A surface that mixes hydrophobic side chains with arginines poses a double problem: a binder has to cover the greasy groups while leaving the positive charges with water or a suitable partner. Here that surface belongs to a bacterial HTH marR-type domain-containing protein, and the binder is a 64-residue minibinder.

Target sequence: MPRYERLQRLALRFPELDASAIETCITLLRASHDLSGAYEAHLGRHGLSMGRFMVLVRLLTTEDDDVERVSGLTPADLAESSGVSRATMTGLLDTLEKDALISREDHPEDRRMYTVRLTPKARQLIESVLPDHYRRIAALMAPLSEEERTTLRMLLAKVTSGLPLLKEP

Starting binder: SLFAKVVKKVDDPDDRILLAIELLFKFPNEENYPKYFKSKEEYRQFMSDAFDFLENPEEFLERQ

Predicted complex (target, then binder):
């Protein structure tokens, strides 16, 4: 029996069960899970996790911003842009420094703070990974027309706008 | 598998499906896996098994 038909049968027992809503949520969750797994496997061949990759790419992008190129980014800046706790970011940065992928510089205005920059080793690593990374994303999205991609982004935004309802008591 | 052991504690096939759905919504993102799982790999395998089970429960359990 297909899953959707099983959900429709379960809705007879539980009238609050919206079969199409549950089917859509399971489909979305699986797609996210499988995509994350594929990215982790790809990045892992280069000694990277998703978290480490995002930090390095964020630091690479500072070179295209006149202010950030001069000032650098603090761990707090990186945690905010990555959507992780400061404690998690501290752990990521400790491992990246151990691997000589980042360097820490004293903050120009506050000696209790530091800024983070890419090392030449990290730049070489990221520049070797990014072309393949982008080719894989392009291949993944190639079956979708530009209109379909725009529609998908719109639909996902509608779903995520409802997330506060899941957090209500 | 760990997932199979969990759902097999429930005898009713429909209750297994409901349990699997609840488990997908219960377990947090990867940052919280150490609270419930021994490793990131165990967490990811558990979630993969839950998705495979929900795709075809009978076929999944036969392979266990």
């Amino acid at each position: 029996m297909p899953r959707y038909e099983r959900l429709q049968r379960l809705a007879l027992r539980f009238p609050e069960l919206d079969a199409s809503a549950i089917e859509t949520c399971i489909t979305l969750l699986r797609a996210s899970h499988d995509l994350s797994g594929a990215y982790e496997a790809h990045l892992g061949r280069h000694g990277l996790s998703m978290g480490r990759f995002m930090v390095l790419v964020r630091l690479l992008t500072t070179e295209d911003d006149d202010v950030e190129r001069v000032s650098g980014l603090t761990p707090a800046d990186l945690a905010e842009s990555s959507g992780v706790s400061r404690a998690t970011m501290t752990g990521l940065l400790d491992t990246l420094e151990k691997d000589a992928l980042i360097s820490r510089e004293d903050h120009p205005e506050d000696r209790r703070m530091y800024t983070v920059r890419l090392t030449p080793k990290a730049r070489q690593l990221i520049e070797s990974v990014l072309p393949d990374h982008y080719r894989r994303i392009a291949a993944l999205m190639a079956p979708l027309s530009e209109e379909e991609r725009t529609t998908l982004r719109m639909l996902l935004a509608k779903v995520t706008s409802g997330l506060p309802l899941l957090k209500e008591p | 598998s760990l997932f199979a052991k969990v759902v097999k504690k429930v005898d009713d096939p429909d209750d297994r499906i409901l349990l699997a759905i609840e488990l997908l919504f219960k377990f947090p993102n990867e940052e919280n896996y150490p609270k419930y799982f021994k490793s990131k790999e165990e967490y990811r395998q558990f979630m993969s098994d839950a998705f495979d089970f929900l795709e075809n429960p009978e076929e999944f359990l036969e392979r266990q």

At the start, the binder's helix 2 lays Ile17, Leu18, Ile21 and Phe25 along a patch that includes target Leu10, Phe14, Ile22, Ile26 and Leu29. Its helix 3 gathers Arg44, Met47, Ser48 and Phe51 around target His33, while acidic binder residues pair with the target's arginines. Every structure and every effect on binding described here is a computational prediction, not a measurement. Each mutant is made from, and compared with, the best binder so far, called the parent.

The first mutant combines p.Ile17Phe with p.Asn32Glu and ranks higher than the starting design. On the binder's helix 2, Ile17 rests against target Arg6 and Leu10, and the larger phenylalanine also reaches target Arg3 and Leu7. An aromatic ring suits both leucines and the aliphatic stems of arginines. Binder loop position 32 has no consistent contact before or after, while binder Phe25 loses target Leu29 and binder Lys40 loses its salt bridge to target Glu40. The ring is a plausible source of the gain, but neither substitution is tested alone. Both carry forward.

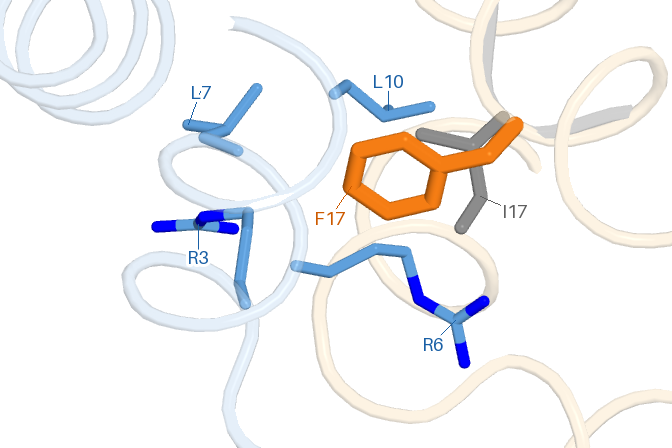
The p.Ile17Phe substitution with target Arg3, Arg6, Leu7 and Leu10, showing the old side chain in gray, the new one in orange and target residues in blue. Throughout, dashed lines are the polar contacts of just the one model drawn; a bond that most other predictions lack is treated as absent in the text.

With p.Arg44Gln, the binder is predicted to bind worse. Its Arg44, on helix 3, lies against target His33 and hydrogen-bonds to that residue's backbone, whereas the shorter, neutral glutamine only grazes the histidine. Binder Phe25 regains target Leu29 and binder Glu31 finds a hydrogen bond to target Thr88, but these apparently do not compensate. The parent stays.

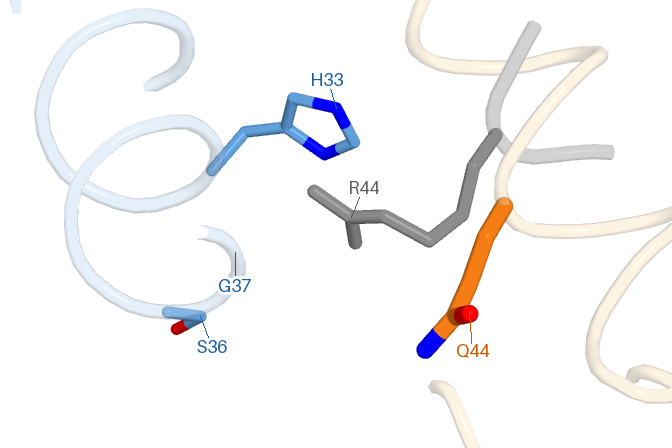
The p.Arg44Gln substitution beside target His33, Ser36 and Gly37.

Next come p.Glu31Met and p.Lys40Leu, and this mutant ranks higher. In the binder's loop, Glu31 has no lasting partner, but methionine settles against target Gly51, Ser82 and Val84, an uncharged patch that plausibly suits a flexible, nonpolar chain. Binder Leu40 brushes target Glu40 and Ser49, where the lysine holds no stable contact. Binder Glu32 now packs against target Val84 and Thr88, and binder Phe25 against target Leu29. The loop seems better seated, although the credit belongs to the pair, and this mutant becomes the parent.

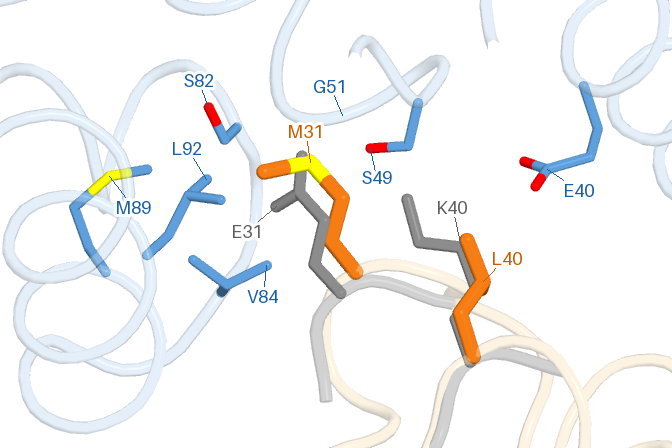
The p.Glu31Met and p.Lys40Leu substitutions, with the old binder laid onto the new pose, near target Glu40, Ser49, Gly51, Ser82 and Val84.

Pairing p.Arg44Ser with p.Met47Ser gives a mutant that ranks far lower. The parent's Arg44 leans on target His33 and Ser36 as well as making its backbone hydrogen bond, and serine keeps only a faint touch on the histidine. Binder Ser47 actually packs against target His33 more than the methionine does, but binder Leu24, Met31 and Glu32 all shed contacts. Shortening these helix 3 side chains may unsettle the interface well beyond them.

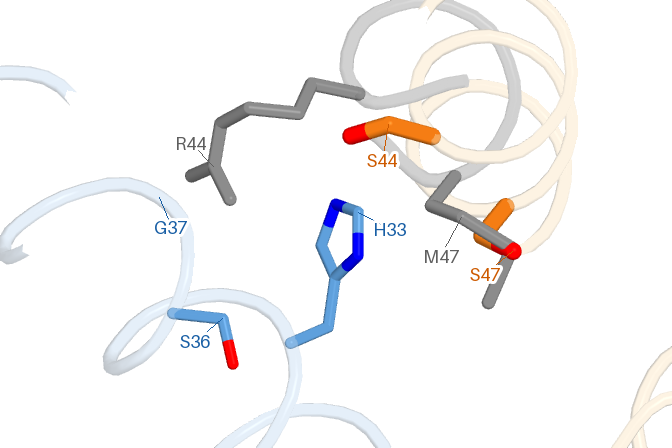
The p.Arg44Ser and p.Met47Ser substitutions with target His33, Ser36 and Gly37.

A mutant carrying p.Pro34Leu and p.Arg44Asn is predicted to bind far worse. Binder loop position 34 has no regular target contact in either form. Binder Asn44 still touches target His33 and has a backbone hydrogen bond with it, but misses target Ser36, and the binder's loop loses contacts with target Ser82, Val84 and Thr88. The shorter reach of asparagine could be responsible, as could a loop loosened by losing proline.

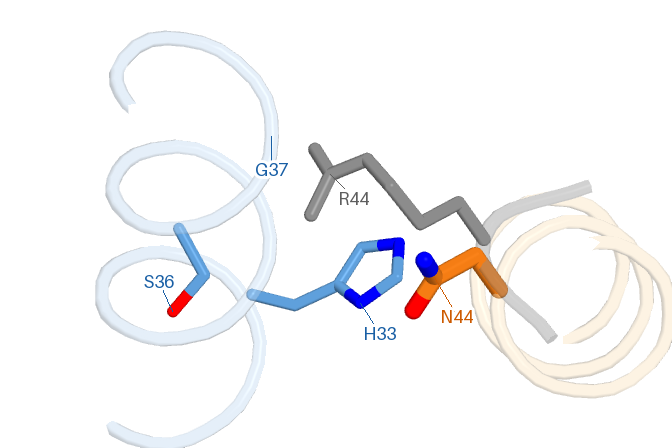
The p.Arg44Asn substitution near target His33, Ser36 and Gly37.

The substitutions p.Asp14Leu and p.Glu58Asp together rank lower. On the binder's helix 2, leucine preserves the packing of Asp14 against target Leu10 but cannot replace its salt bridge to target Arg9. On helix 4, aspartate keeps the charge of binder Glu58 yet, being one methylene shorter, loses the bridge to target Arg6. Modest new packing from binder Leu24 and Pro57 seems not to repay the lost ion pairs.

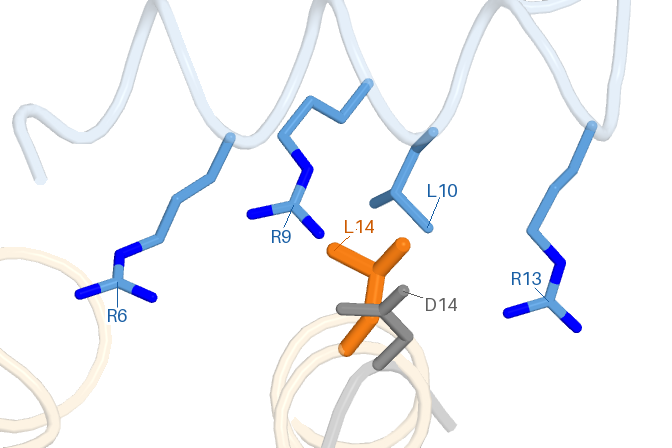
The p.Asp14Leu substitution among target Arg6, Arg9, Leu10 and Arg13.

When p.Glu32Asp accompanies p.Phe51Leu, the mutant ranks far lower. The parent's Glu32 lies against target Val84 and Thr88 and hydrogen-bonds to that threonine and to the backbone of target Ser85; aspartate retains only the backbone bond. Binder Phe51, on helix 3, spans target Ile26, Leu29, Arg30 and His33. Leucine keeps the arginine and histidine, adding a backbone hydrogen bond with the former, but leaves the hydrophobic pair. Both substitutions trim a working side chain, so either could contribute.

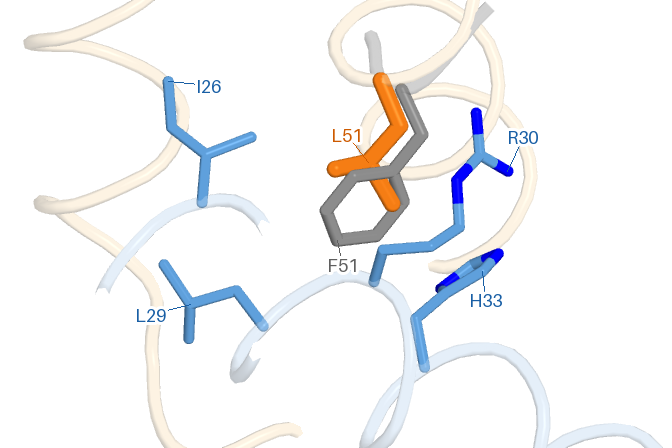
The p.Phe51Leu substitution facing target Ile26, Leu29, Arg30 and His33.

On its own, p.Phe51Leu is predicted to bind worse than the parent. Leucine again falls short of target Ile26 and Leu29, and although binder Leu24 picks up the latter, binder Ser48 loses its hydrogen bond to target His33 and binder Met31 leaves target Ser82. The ring therefore matters in this parent. Because the drop is smaller than with the preceding pair, shortening binder Glu32 probably has a cost of its own.

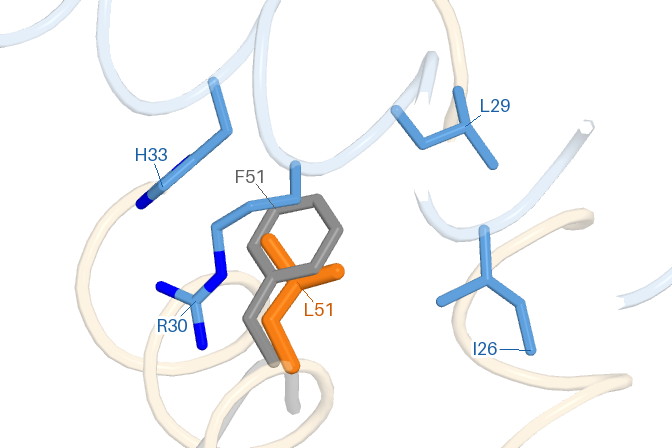
The single substitution p.Phe51Leu with target Ile26, Leu29, Arg30 and His33.

Introducing p.Asn29Trp with p.Arg44Asn yields a far lower ranking. In the binder's loop, Asn29 hydrogen-bonds to the backbone of target Gly83; the bulky tryptophan gives that up and lies against target Leu163. Binder Asn44 keeps only its packing with target His33, and binder Met31 comes away from its whole patch. With both the loop and helix 3 disturbed, the loss cannot be assigned to one substitution.

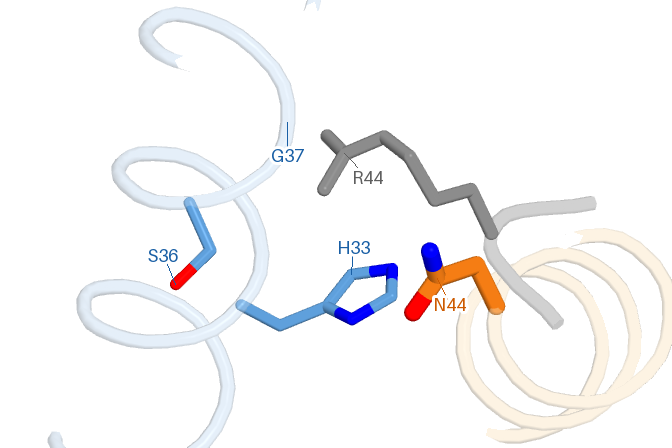
Target His33, Ser36 and Gly37 around the p.Arg44Asn substitution.

The mutant with p.Asn29Asp and p.Phe51Leu ranks lower. Aspartate resembles asparagine in shape but lacks its hydrogen-bond donor, which may explain why the bond to the backbone of target Gly83 disappears. Binder Met31 and Glu32 lose packing too, and binder Leu51 behaves as before. Since p.Phe51Leu alone also ranks lower, this says little about the separate cost at position 29.

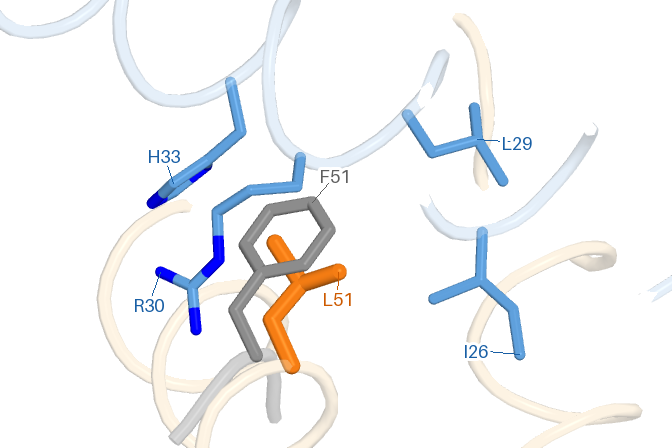
Target Ile26, Leu29, Arg30 and His33 around the p.Phe51Leu substitution.

With p.Asp52Tyr, the binder is predicted to bind better. Its Asp52, on helix 3, forms a salt bridge with target Arg30, whereas tyrosine makes no persistent contact with the target. The contacts do not explain this gain, a reminder that a modelled salt bridge is not necessarily a net benefit. The substitution is kept in the new parent.

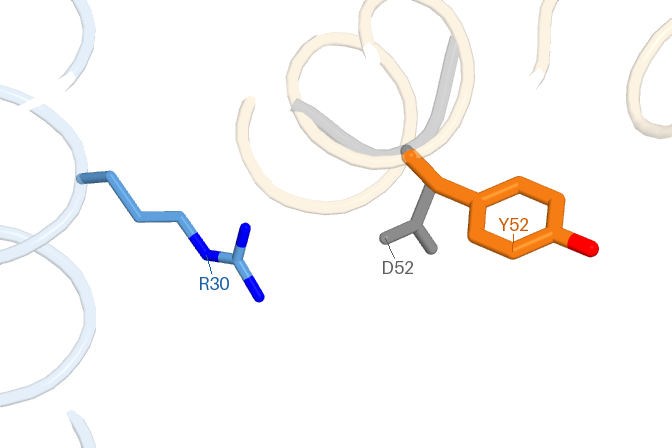
The p.Asp52Tyr substitution beside target Arg30.

The single substitution p.Glu32Val ranks far lower. Valine makes none of the glutamate's contacts with target Val84, Ser85 and Thr88. Its neighbours let go as well: binder Asn29 from target Gly83, binder Glu30 from target Ser36, and binder Met31 from target Gly51. Together with the aspartate result, this suggests that the loop is anchored by a side chain with both length and hydrogen-bond acceptors.

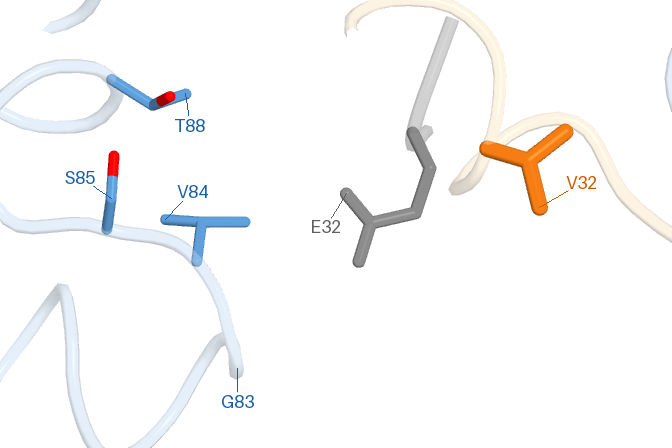
The p.Glu32Val substitution with target Gly83, Val84, Ser85 and Thr88.

Combining p.Glu32Val with p.Glu55Val gives a mutant predicted to bind far worse. The same loop contacts vanish, and on helix 3 the salt bridge from binder Glu55 to target Arg3 gives way to a valine that only skims target Arg3 and Arg30. The loop substitution produces a large drop by itself, so the share of position 55 is unclear.

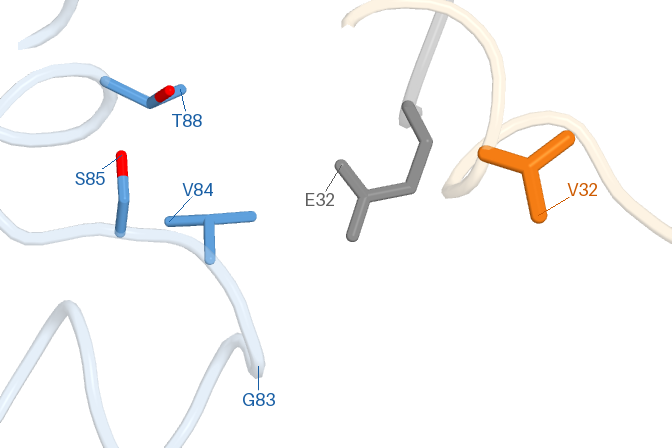
Target Gly83, Val84, Ser85 and Thr88 around the p.Glu32Val substitution.

A mutant bearing p.Glu41Lys and p.Phe51Leu ranks about level with the parent. Binder position 41, on helix 3, has no settled target contact with either charge. Binder Leu51 again misses target Ile26 and Leu29, but helix 2 adjusts: binder Leu24 reaches target Leu29, and binder Phe25 takes over target Ile26 from binder Ile21. This repacking may offset the missing ring.

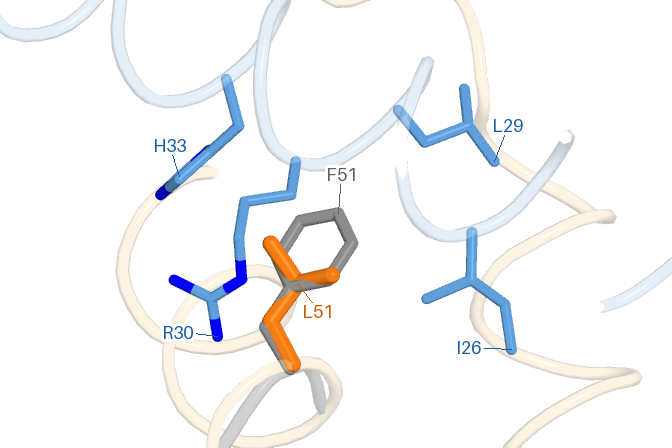
The p.Phe51Leu substitution next to target Ile26, Leu29, Arg30 and His33.

For p.Phe51Leu with p.Glu62Ala, predicted binding is essentially unchanged. Binder position 62, on helix 4, has no firm partner either way, and helix 2 repacks just as before. Unlike the earlier leucine mutants, these two carry Tyr52 and keep the hydrogen bond from binder Ser48 to target His33. The cost of leucine thus seems to depend on its surroundings, though the accompanying substitutions could also play a part. Neither mutant replaces the parent.

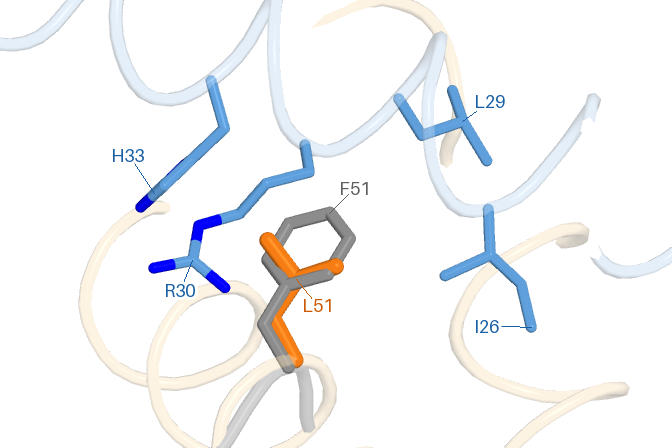
Target Ile26, Leu29, Arg30 and His33 opposite the p.Phe51Leu substitution.

The pair p.Asn29Gln and p.Arg44Lys ranks far lower. In this parent, binder Arg44 packs against target His33 and Ser36, hydrogen-bonds to the serine and the histidine's backbone, and forms a salt bridge with target Glu40. Lysine keeps the charge but makes only glancing contact, presumably because its amine cannot reproduce the broad guanidinium group. Binder Gln29 loses the bond to target Gly83, and binder Phe17, Glu30 and Met31 lose contacts too. Even conservative substitutions can spoil a geometry.

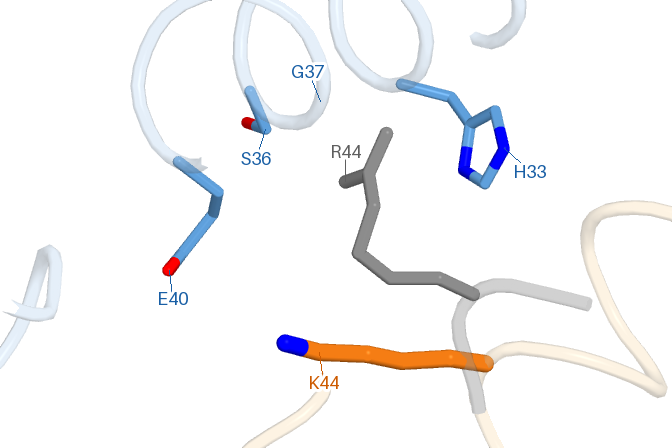
The p.Arg44Lys substitution with target His33, Ser36, Gly37 and Glu40.

With p.Leu24Tyr and p.Glu55Thr, the mutant is predicted to bind far worse. On helix 2, tyrosine keeps the leucine's contact with target Ile26, adds target Leu29 and hydrogen-bonds to the backbone of target Arg30. Binder Thr55 trades the salt bridge with target Arg3 for a hydrogen bond. New contacts appear at target His33, but binder Phe17 leaves target Leu7, binder Ile21 leaves target Ile26, and binder Glu30 loses target Ser36. The tyrosine may crowd its neighbours, or the lost charge may matter; the contacts do not settle it.

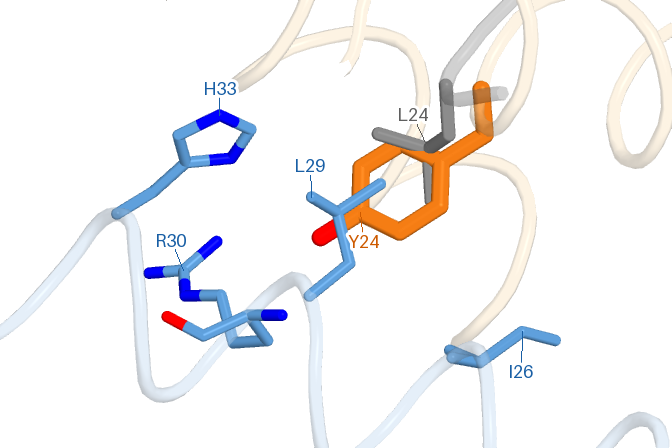
The p.Leu24Tyr substitution among target Ile26, Leu29, Arg30 and His33.

The best design overall carries p.Ile17Phe, p.Glu31Met, p.Asn32Glu, p.Lys40Leu and p.Asp52Tyr. It ranks far higher than the start, and its interface is predicted with confidence.

Final binder: SLFAKVVKKVDDPDDRFLLAIELLFKFPNEMEYPKYFKSLEEYRQFMSDAFYFLENPEEFLERQ

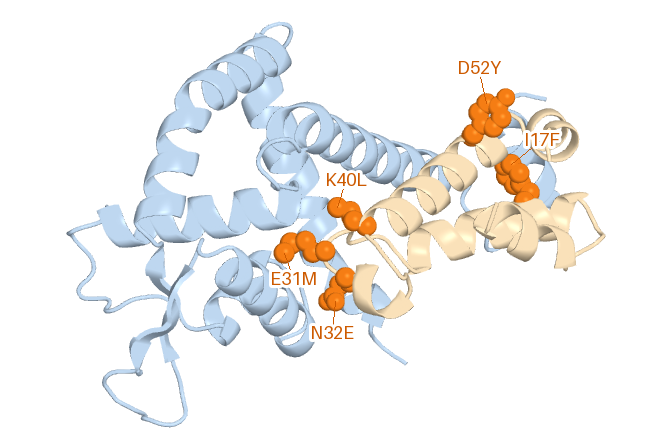
The whole final complex, with the target in pale blue, the binder in pale orange and side chains that differ from the start as orange spheres.

Against this target, the predictions favor a hydrophobic face on the binder's helix 2, with Phe17 reaching target Leu7 and Leu10, and Leu18, Ile21, Leu24 and Phe25 continuing the strip. Around it, binder Asp14, Asp15, Glu55 and Glu58 meet target arginines, although none is tested alone. In the binder's loop, the favored arrangement has an amide at 29 for the backbone of target Gly83, a flexible nonpolar chain at 31, and above all glutamate at 32 for target Ser85 and Thr88. On helix 3, the predictions favor arginine at 44, facing target His33, Ser36 and Glu40, and tyrosine over aspartate at 52. Phenylalanine is the safer choice at 51, where leucine is tolerated only in some backgrounds. The changes to avoid are replacing binder Arg44, shortening binder Glu32, and, less certainly, stripping the acidic rim or adding bulk at binder positions 24 and 29.